The target is D,D-heptose 1,7-bisphosphate phosphatase from the Terrabacteria group.

Target sequence: MLYIFDLDDTLISSYMRNPGRVYDEWHVLPRRRERLAELLQEGHTIGIATNQAGVAFGHVTEVQVEAKIAAALLALGLPEDTPYEACYGHERGRLKEYRGKPRIICRKPSGHMIRELMARFPQATATGVVYVGDRPEDQAAAEDAGVQFRWAEDFFAEPMTLDAG

Starting nanobody, the binder, numbered sequentially along the chain: QVQLQESGGGLVQAGGSLRLSCAASGRTSSIDGMGWYRQAPGKERELVATIISNGNIIYADSVRGRFTIARDNAKNTVYLQMNSLNPEDTAVYYCNAEVLIGKDYDLIDYWGQGTQVTVSS

Predicted starting complex, target first:
């Protein structure tokens, strides 16, 4: 199957919740590394679809987001070439170039990023894709893309398979 | 709730200078950005300058090099130093504070009442 994840508050902690909102202060959330390793061992494919409006609001650049995603992939134990889509636009952003089309069309609750990731995998069908997220706009994005949705809290709370079997 | 109090506008001749100030009170710890917008007659409100919580500063191209924004964190106050003023800078200047709610940039804007800046030739 293709498992697509939101990033902030789904796989890693969100810097927006930290005192001072320091962009590079984040950590992998509990059980994420182990669960993702299990999915890869079972032969599944992993992708990431993330809203990154910090660019539109002038907090960071696209290059900084790309560097953070690369660091997050490493910390999560994921391949360096793990596919991802990041959406930098926001209709209310401070930077004019990120407030309008085409920059905003990818932003969740649109399923645009999910569809782009699916297109990279010719064997992926809608019934073979799960989107995992933590907010209502994640669920709406999955519905728009016509794929299954799972809440991150539920997905990562499931017991891992034990060798005792 | 954030309250904004502006001061410092007025009439000045071209080439002159003015300094605007805006003091924030209330729940100021949640402010992500503070700065200034302006609206000239018959035009849309436009960003002039803003300071973001991470220290980054954004200027409109039309004021870059002439205007300087600074923040006094102890007083929750931003200042806009406007140098080399020209008649095209004539507008009502509004202080703005942006409060981000949640991780996905849900916003609340707070606005001052506006202060008139008039630049005569």
């Amino acid at each position: 199957m293709l498992y697509i994840f939101d990033l902030d508050d789904t796989l890693i902690s969100s810097y927006m919740r930290n005192p001072g909102r320091v962009y590079d202060e984040w950590h992998v959330l509990p059980r994420r590394r182990e669960r993702l390793a299990e999915l890869l061992q079972e032969g599944h494919t992993i992708g990431i679809a993330t809203n990154q409006a910090g660019v539109a609001f002038g907090h960071v650049t696209e290059v900084q987001v790309e560097a953070k995603i690369a660091a997050a992939l490493l910390a999560l134990g994921l391949p360096e070439d793990t596919p991802y889509e990041a959406c930098y636009g926001h209709e209310r952003g401070r930077l004019k170039e990120y407030r309008g089309k085409p920059r905003i069309i990818c932003r969740k609750p649109s399923g645009h990023m999910i569809r782009e990731l699916m297109a990279r995998f010719p064997q992926a069908t809608a019934t073979g894709v799960v989107y995992v997220g933590d907010r209502p706009e994640d669920q709406a994005a999955a519905e728009d893309a016509g794929v299954q949705f799972r809440w991150a809290e539920d997905f990562f709370a499931e017991p891992m398979t034990l060798d005792a079997g | 709730q954030v309250q904004l109090q502006e001061s410092g506008g007025g009439l000045v001749q071209a080439g002159g200078s003015l300094r605007l100030s805006c003091a924030a009170s209330g729940r100021t710890s949640s402010i992500d950005g503070m700065g200034w917008y302006r609206q000239a007659p018959g035009k849309e409100r436009e960003l002039v300058a803003t300071i973001i919580s991470n220290g980054n500063i954004i200027y409109a191209d039309s004021v870059r090099g002439r205007f300087t924004i600074a923040r006094d964190n102890a007083k929750n106050t931003v200042y806009l130093q406007m140098n080399s003023l020209n008649p095209e800078d004539t507008a009502v200047y509004y202080c703005n504070a942006e409060v981000l709610i949640g991780k996905d940039y849900d916003l609340i804007d707070y606005w001052g009442q506006g202060t008139q800046v008039t630049v005569s030739s």

Every structure and binding effect described here comes from computation, and none has been measured.

Q: What happens when the binder's CDR2 changes from I to T at position 52?

A: Predicted affinity decreases. In the starting design, I52 rests against the target's G58 and R94. Threonine is also branched, but it is shorter and more polar, so it may fill that space less well. The model cannot place this variant on the target with confidence, which leaves that explanation tentative. The starting sequence remains the working design.

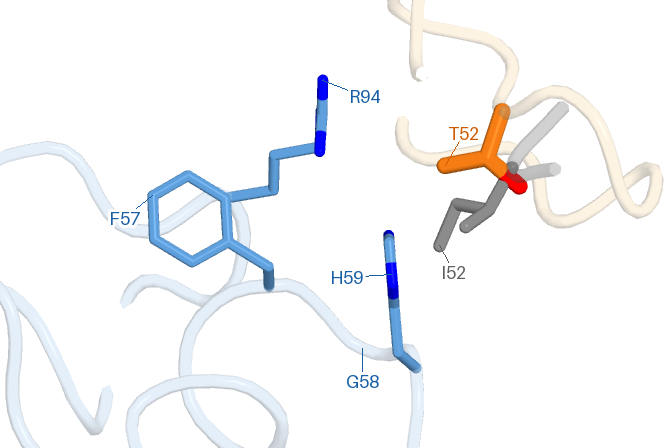
I to T at position 52, with the old side chain in gray, the new one in orange, and the target's F57, G58, H59 and R94 in blue. The close-ups each come from a single predicted structure, whose polar contacts are dashed; the text goes by what most predictions agree on, which may be fewer bonds.

Q: What about a pair of mutations in CDR3, L to I at position 100 and L to P at position 107?

A: This variant is expected to be a stronger binder. L100 lies against the target's M16, whereas I100 meets F57 and forms a backbone hydrogen bond with R21. L107 touches the target's R92, and P107 keeps that contact while adding a backbone hydrogen bond to it and reaching F57. The binder's K103 also picks up M16.

Both new side chains offer nonpolar surface to the ring of F57, and proline may steady the loop by restricting its backbone. Because the mutations arrive together, neither can take the credit alone. Both enter the working design.

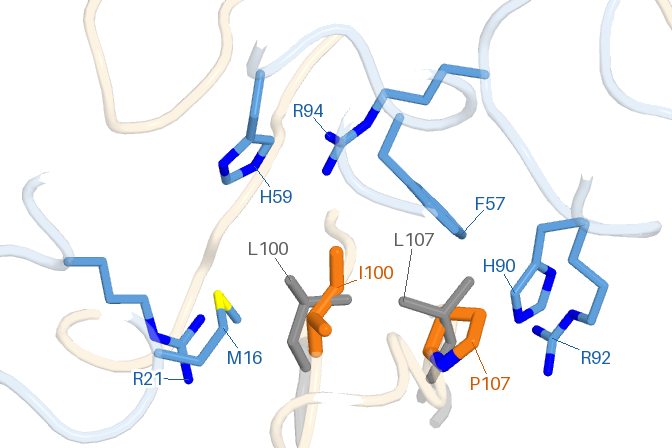
L to I at position 100 and L to P at position 107, shown with the target's M16, R21, F57, H59, H90, R92 and R94.

Q: With that CDR3 in place, how does I to T at position 52 fare?

A: The variant is far less likely to bind, by the model. I52 now sits against the target's H59 as well as G58 and R94, and shortening it plausibly removes support that this version of the interface needs. Again the variant's placement is too uncertain to say what threonine touches. The working design keeps I52.

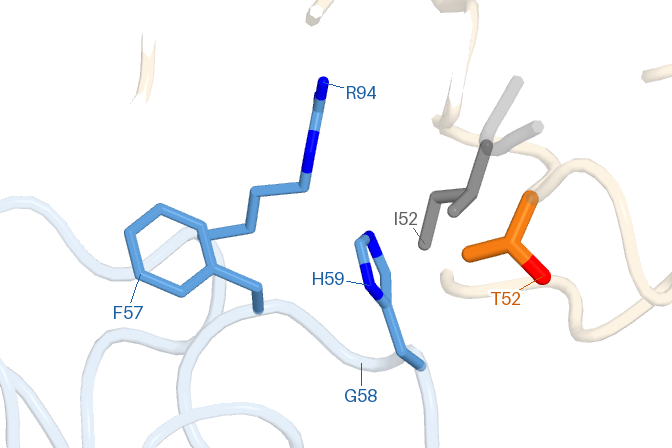
I to T at position 52, beside the target's F57, G58, H59 and R94.

Q: How does the interface respond to I to F at position 100?

A: Predicted affinity is about the same. F100 preserves isoleucine's contact with the target's F57 and its backbone hydrogen bond to R21, and the larger ring also leans on M16 and R21. Meanwhile, the binder's K103 loses its packing against the target's D8 and M16. The gains and losses may cancel, and the position evidently has room for a bigger nonpolar group. I100 stays.

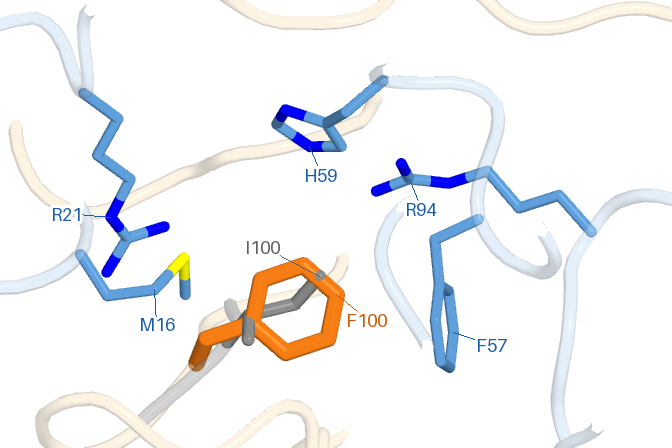
I to F at position 100, with the target's M16, R21, F57, H59 and R94.

Q: And if the same site takes a charge, with I to E at position 100?

A: The mutation is expected to reduce affinity. E100 touches the target's M16 but gives up both F57 and the backbone bond to R21, and it forms no salt bridge with that arginine. A carboxylate is costly to pull out of water without a partner, which likely makes it a poor match for this nonpolar patch.

Other contacts shift too: the binder's D106 gains a hydrogen bond to the target's H90, while its D32 loses a salt bridge with R94. The working design is unchanged.

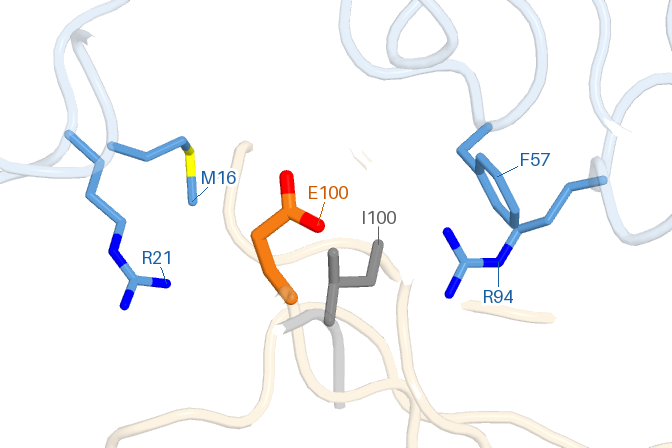
I to E at position 100, near the target's M16, R21, F57 and R94.

Q: What follows from E to Y at position 98, also in CDR3?

A: Predicted affinity increases. E98 forms a salt bridge with the target's R94. Y98 instead lays its ring against R94 and F57 and makes a hydrogen bond to H59. More of the binder gathers around R94 as well, with framework Y37 and CDR3 N96 hydrogen bonding to it and framework L47 pressing against it.

There are losses, including the bridge from the binder's D32 to R94. The result suggests that enclosing this arginine with aromatic and polar groups can be worth more than pairing its charge. Y98 joins the working design.

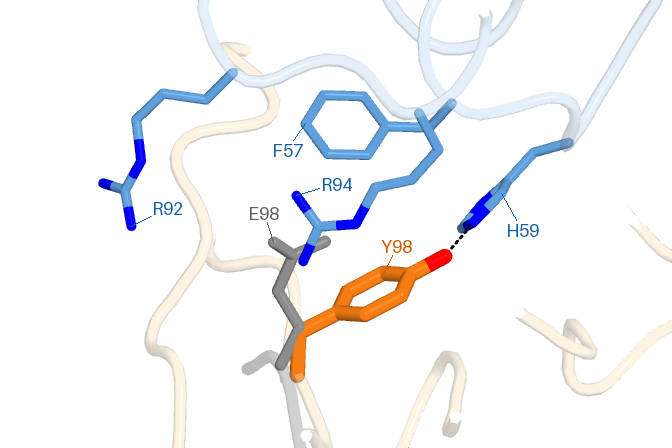
E to Y at position 98, among the target's F57, H59, R92 and R94.

Q: Further along CDR3, what is the effect of Y to I at position 105?

A: A weaker binder is expected. Y105 nestles among the target's helical residues M16, A53, G54 and F57 and touches H59. It also hydrogen bonds to Y15 and H59 and, through its backbone, to H90. I105 retains the helical packing but loses H59 and those hydrogen bonds, and the binder's I100 slips off F57.

New contacts elsewhere, including a salt bridge from the binder's D106 to the target's R92, do not appear to compensate. This pocket seems to need tyrosine's reach and polar tip as well as nonpolar bulk, and Y105 is retained.

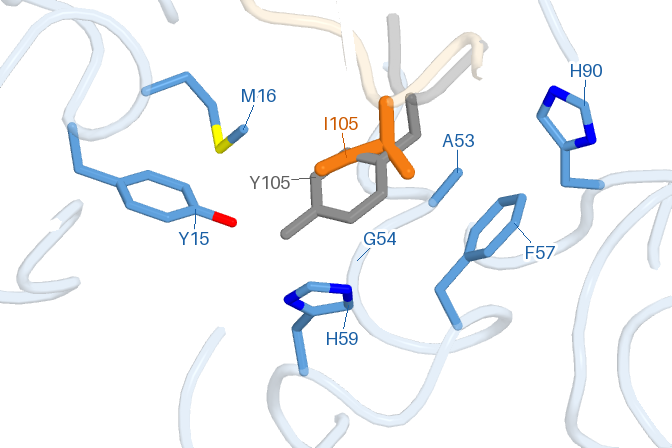
Y to I at position 105, surrounded by the target's Y15, M16, A53, G54, F57, H59 and H90.

Q: What does the model make of Y to P at position 98?

A: Predicted affinity decreases sharply. Where tyrosine spans the target's F57, H59 and R94, proline only grazes R94. The binder's Y37, L47 and N96 all lose their hold on that arginine, and although D32 regains its salt bridge there, the variant still falls well short.

The tyrosine ring probably organizes this part of the interface. Proline may also disturb the strand leading into CDR3, since it has no backbone NH to donate. The working design keeps Y98.

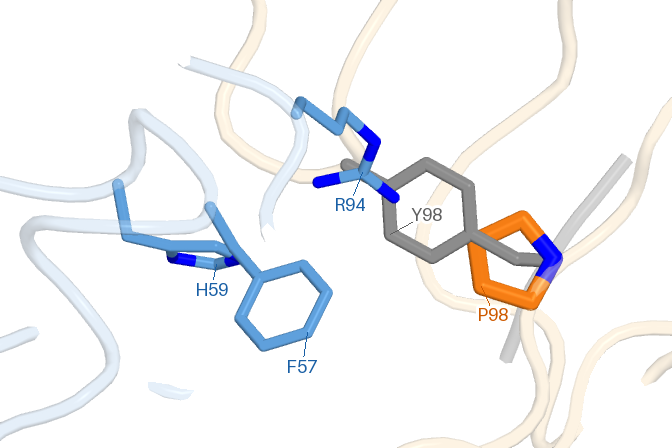
Y to P at position 98, facing the target's F57, H59 and R94.

Q: Where does I to Y at position 100 lead?

A: This variant is expected to be a much weaker binder. Like I100 in the working design, Y100 contacts the target's M16 and F57. It trades the backbone bond to R21 for packing and a hydrogen bond with H59. Further along the loop, the binder's K103 loses its salt bridge with the target's D6 and its hydrogen bond to the D8 backbone, and D104 loses its backbone bond to R107.

One reading is that reaching H59 pulls CDR3 away from its other anchors. Phenylalanine is tolerated here, which points to the hydroxyl, but that variant lacks Y98, so the comparison is imperfect. I100 remains.

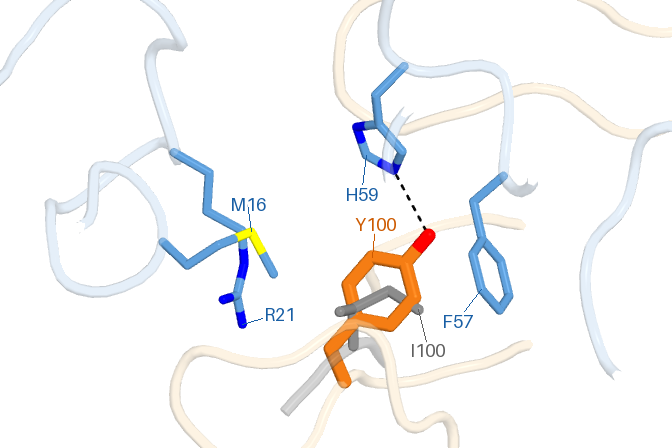
I to Y at position 100, alongside the target's M16, R21, F57 and H59.

Q: What comes of a smaller side chain, A in place of I, through I to A at position 100?

A: By the model, the variant is less likely to bind. A100 still makes the backbone hydrogen bond to the target's R21, but its methyl group reaches neither M16 nor F57. The binder's T50 and D104 gain contacts with the target's R94 and N51, respectively, apparently without making up the difference. This suggests that isoleucine's nonpolar packing contributes in its own right, and the mutation is not kept.

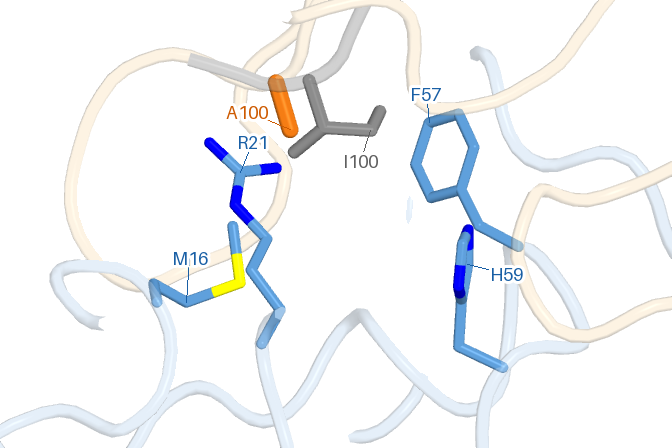
I to A at position 100, with the target's M16, R21, F57 and H59 drawn.

Q: How does one positive residue compare with another, in K to R at position 103?

A: Predicted affinity is essentially unchanged. K103, in CDR3, reaches an acidic cluster on the target, forming salt bridges with D6 and D134 and a hydrogen bond to the D8 backbone. R103 keeps these, adds a bridge to D9 and touches S14 and M16.

However, it also brings its charge near the target's positive R135, and the binder's L47 and N96 let go of R94. These costs may offset the gains. Either basic residue seems to suit the cluster, and the working design keeps K103.

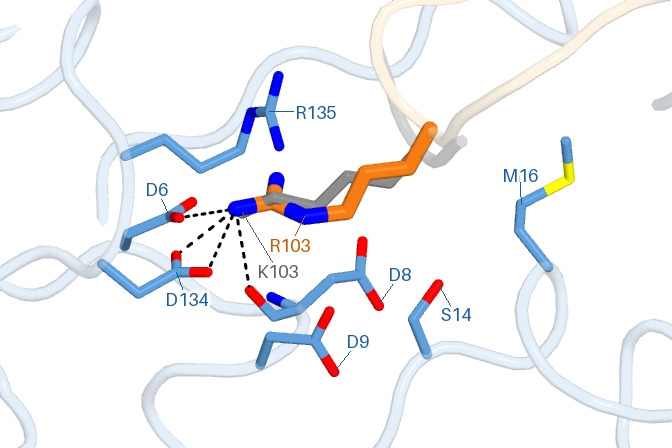
K to R at position 103, among the target's D6, D8, D9, S14, M16, D134 and R135.

Q: What results from a polar but uncharged substitution, I to Q at position 100?

A: It is expected to reduce affinity. Q100 holds on to the target's M16 and the backbone bond to R21, but loses F57. The binder's Y105 also drops its hydrogen bond to H59, while T50 gains contact with R94. Glutamine thus shares the loss of F57 with glutamate and alanine, supporting the inference that nonpolar contact with that ring matters. Isoleucine stays.

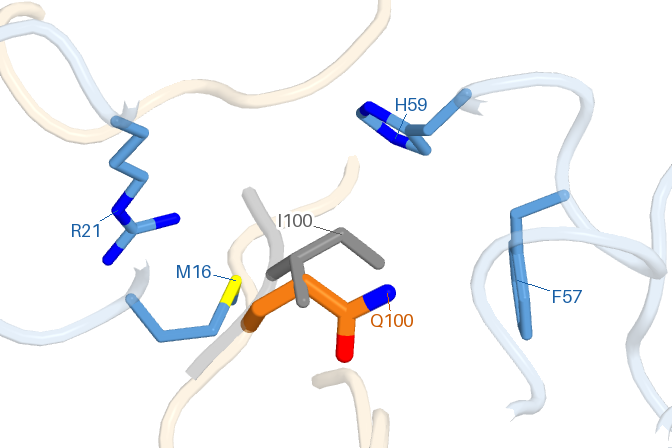
I to Q at position 100, next to the target's M16, R21, F57 and H59.

Q: In the current working design, what does I to T at position 52 do?

A: Here the mutation is expected to enhance affinity. I52 touches the target's G58 and H59, and T52 keeps only H59. Nearby, the binder's T50 comes against R94 and N56 gains a hydrogen bond to the H59 backbone, although Y105 loses its bond to H59.

The background differs from the previous attempt by Y98, and with that residue present I52 no longer touches R94. Plausibly, Y98 and its neighbors now secure the arginine, freeing a smaller residue at 52 to let CDR2 settle against the target. A mutation's effect can reverse when its surroundings change. T52 is carried into the working design.

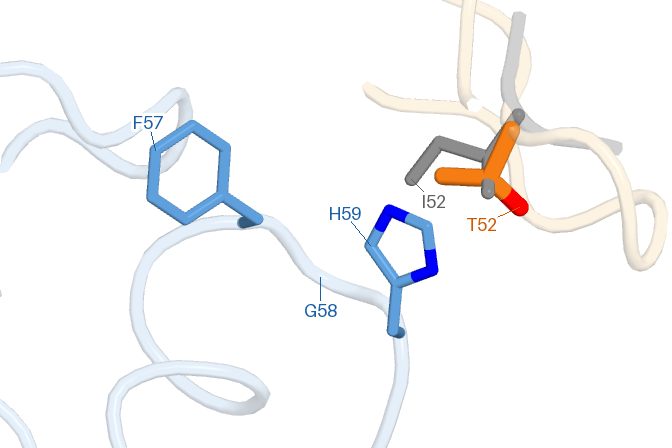
I to T at position 52, shown against the target's F57, G58 and H59.

Q: From there, what about T to N at position 52?

A: Predicted affinity decreases. N52 keeps threonine's contact with the target's H59 and adds a hydrogen bond to the G58 backbone, so the contacts do not explain the decline. An extra hydrogen bond is no guarantee of a gain. The working design retains T52.

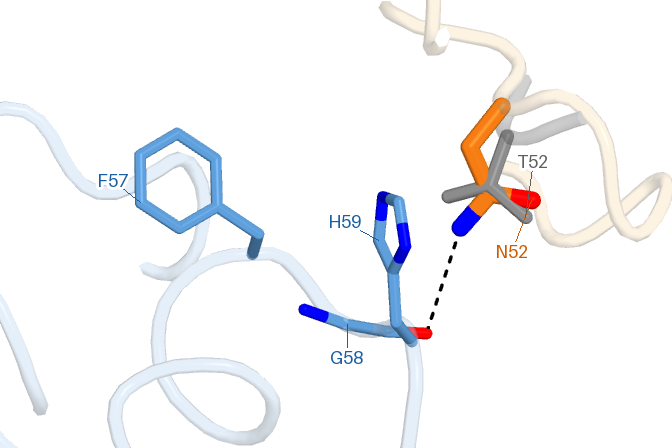
T to N at position 52, by the target's F57, G58 and H59.

Q: What happens on reversing a charge in CDR3, with D to K at position 104?

A: The variant is about as likely to bind, by the model. D104 forms a salt bridge with the target's R135 but also sits near the negative E137. K104 loses both the attraction and the repulsion while keeping the backbone hydrogen bond to R107, and the binder's Y105 regains its bond to H59. With target charges of both signs nearby, the side chain's own charge may matter little. D104 stays.

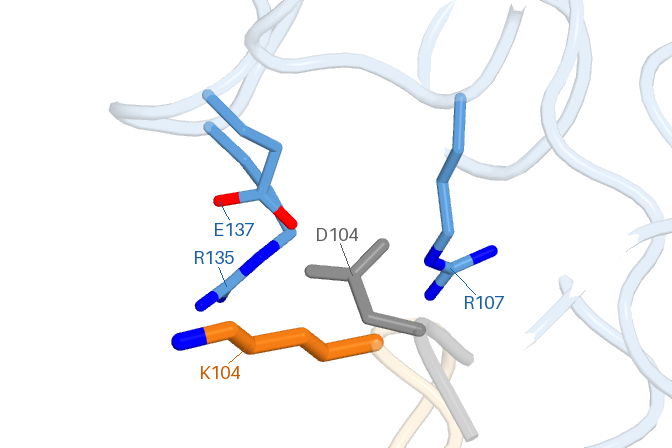
D to K at position 104, near the target's R107, R135 and E137.

The best design overall carries I to T at position 52, E to Y at position 98, L to I at position 100 and L to P at position 107. It is expected to be a far stronger binder than the starting nanobody, and its interface is modelled with confidence.

Final sequence: QVQLQESGGGLVQAGGSLRLSCAASGRTSSIDGMGWYRQAPGKERELVATITSNGNIIYADSVRGRFTIARDNAKNTVYLQMNSLNPEDTAVYYCNAYVIIGKDYDPIDYWGQGTQVTVSS

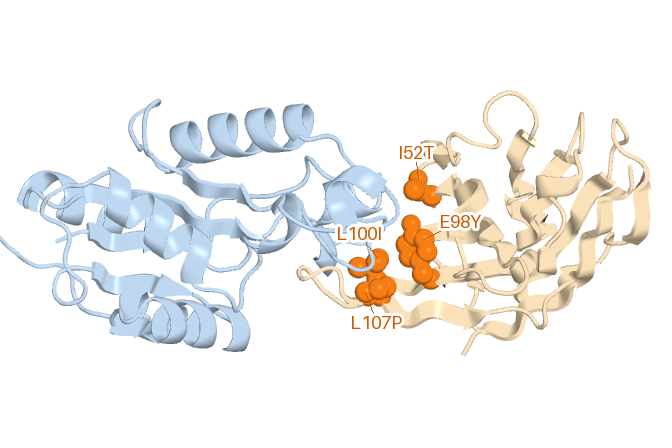
The whole final complex, with the target in pale blue, the binder in pale orange and the side chains that differ from the start as orange spheres.

The predictions favor a binder that surrounds the target's F57, H59 and R94, chiefly through CDR3. Tyrosine at 98 spans these residues, with the binder's Y37, L47, T50, I58 and N96 gathered around R94. Tyrosine at 105 fills the pocket by the target's Y15, M16, A53 and G54. Position 100 favors a sizable nonpolar side chain, isoleucine or phenylalanine, against M16 and F57. Proline at 107 fits beside F57 and R92, though its own contribution is not isolated.

Around this core, lysine or arginine at 103 suits the target's D6 and D134, while 104 accepts either aspartate or lysine. Threonine at 52 is favored only once Y98 is present. The predictions argue against proline at 98, isoleucine at 105, asparagine at 52, and small, polar or acidic residues at 100, especially tyrosine, whose new contact with H59 comes with lost anchors further along the loop.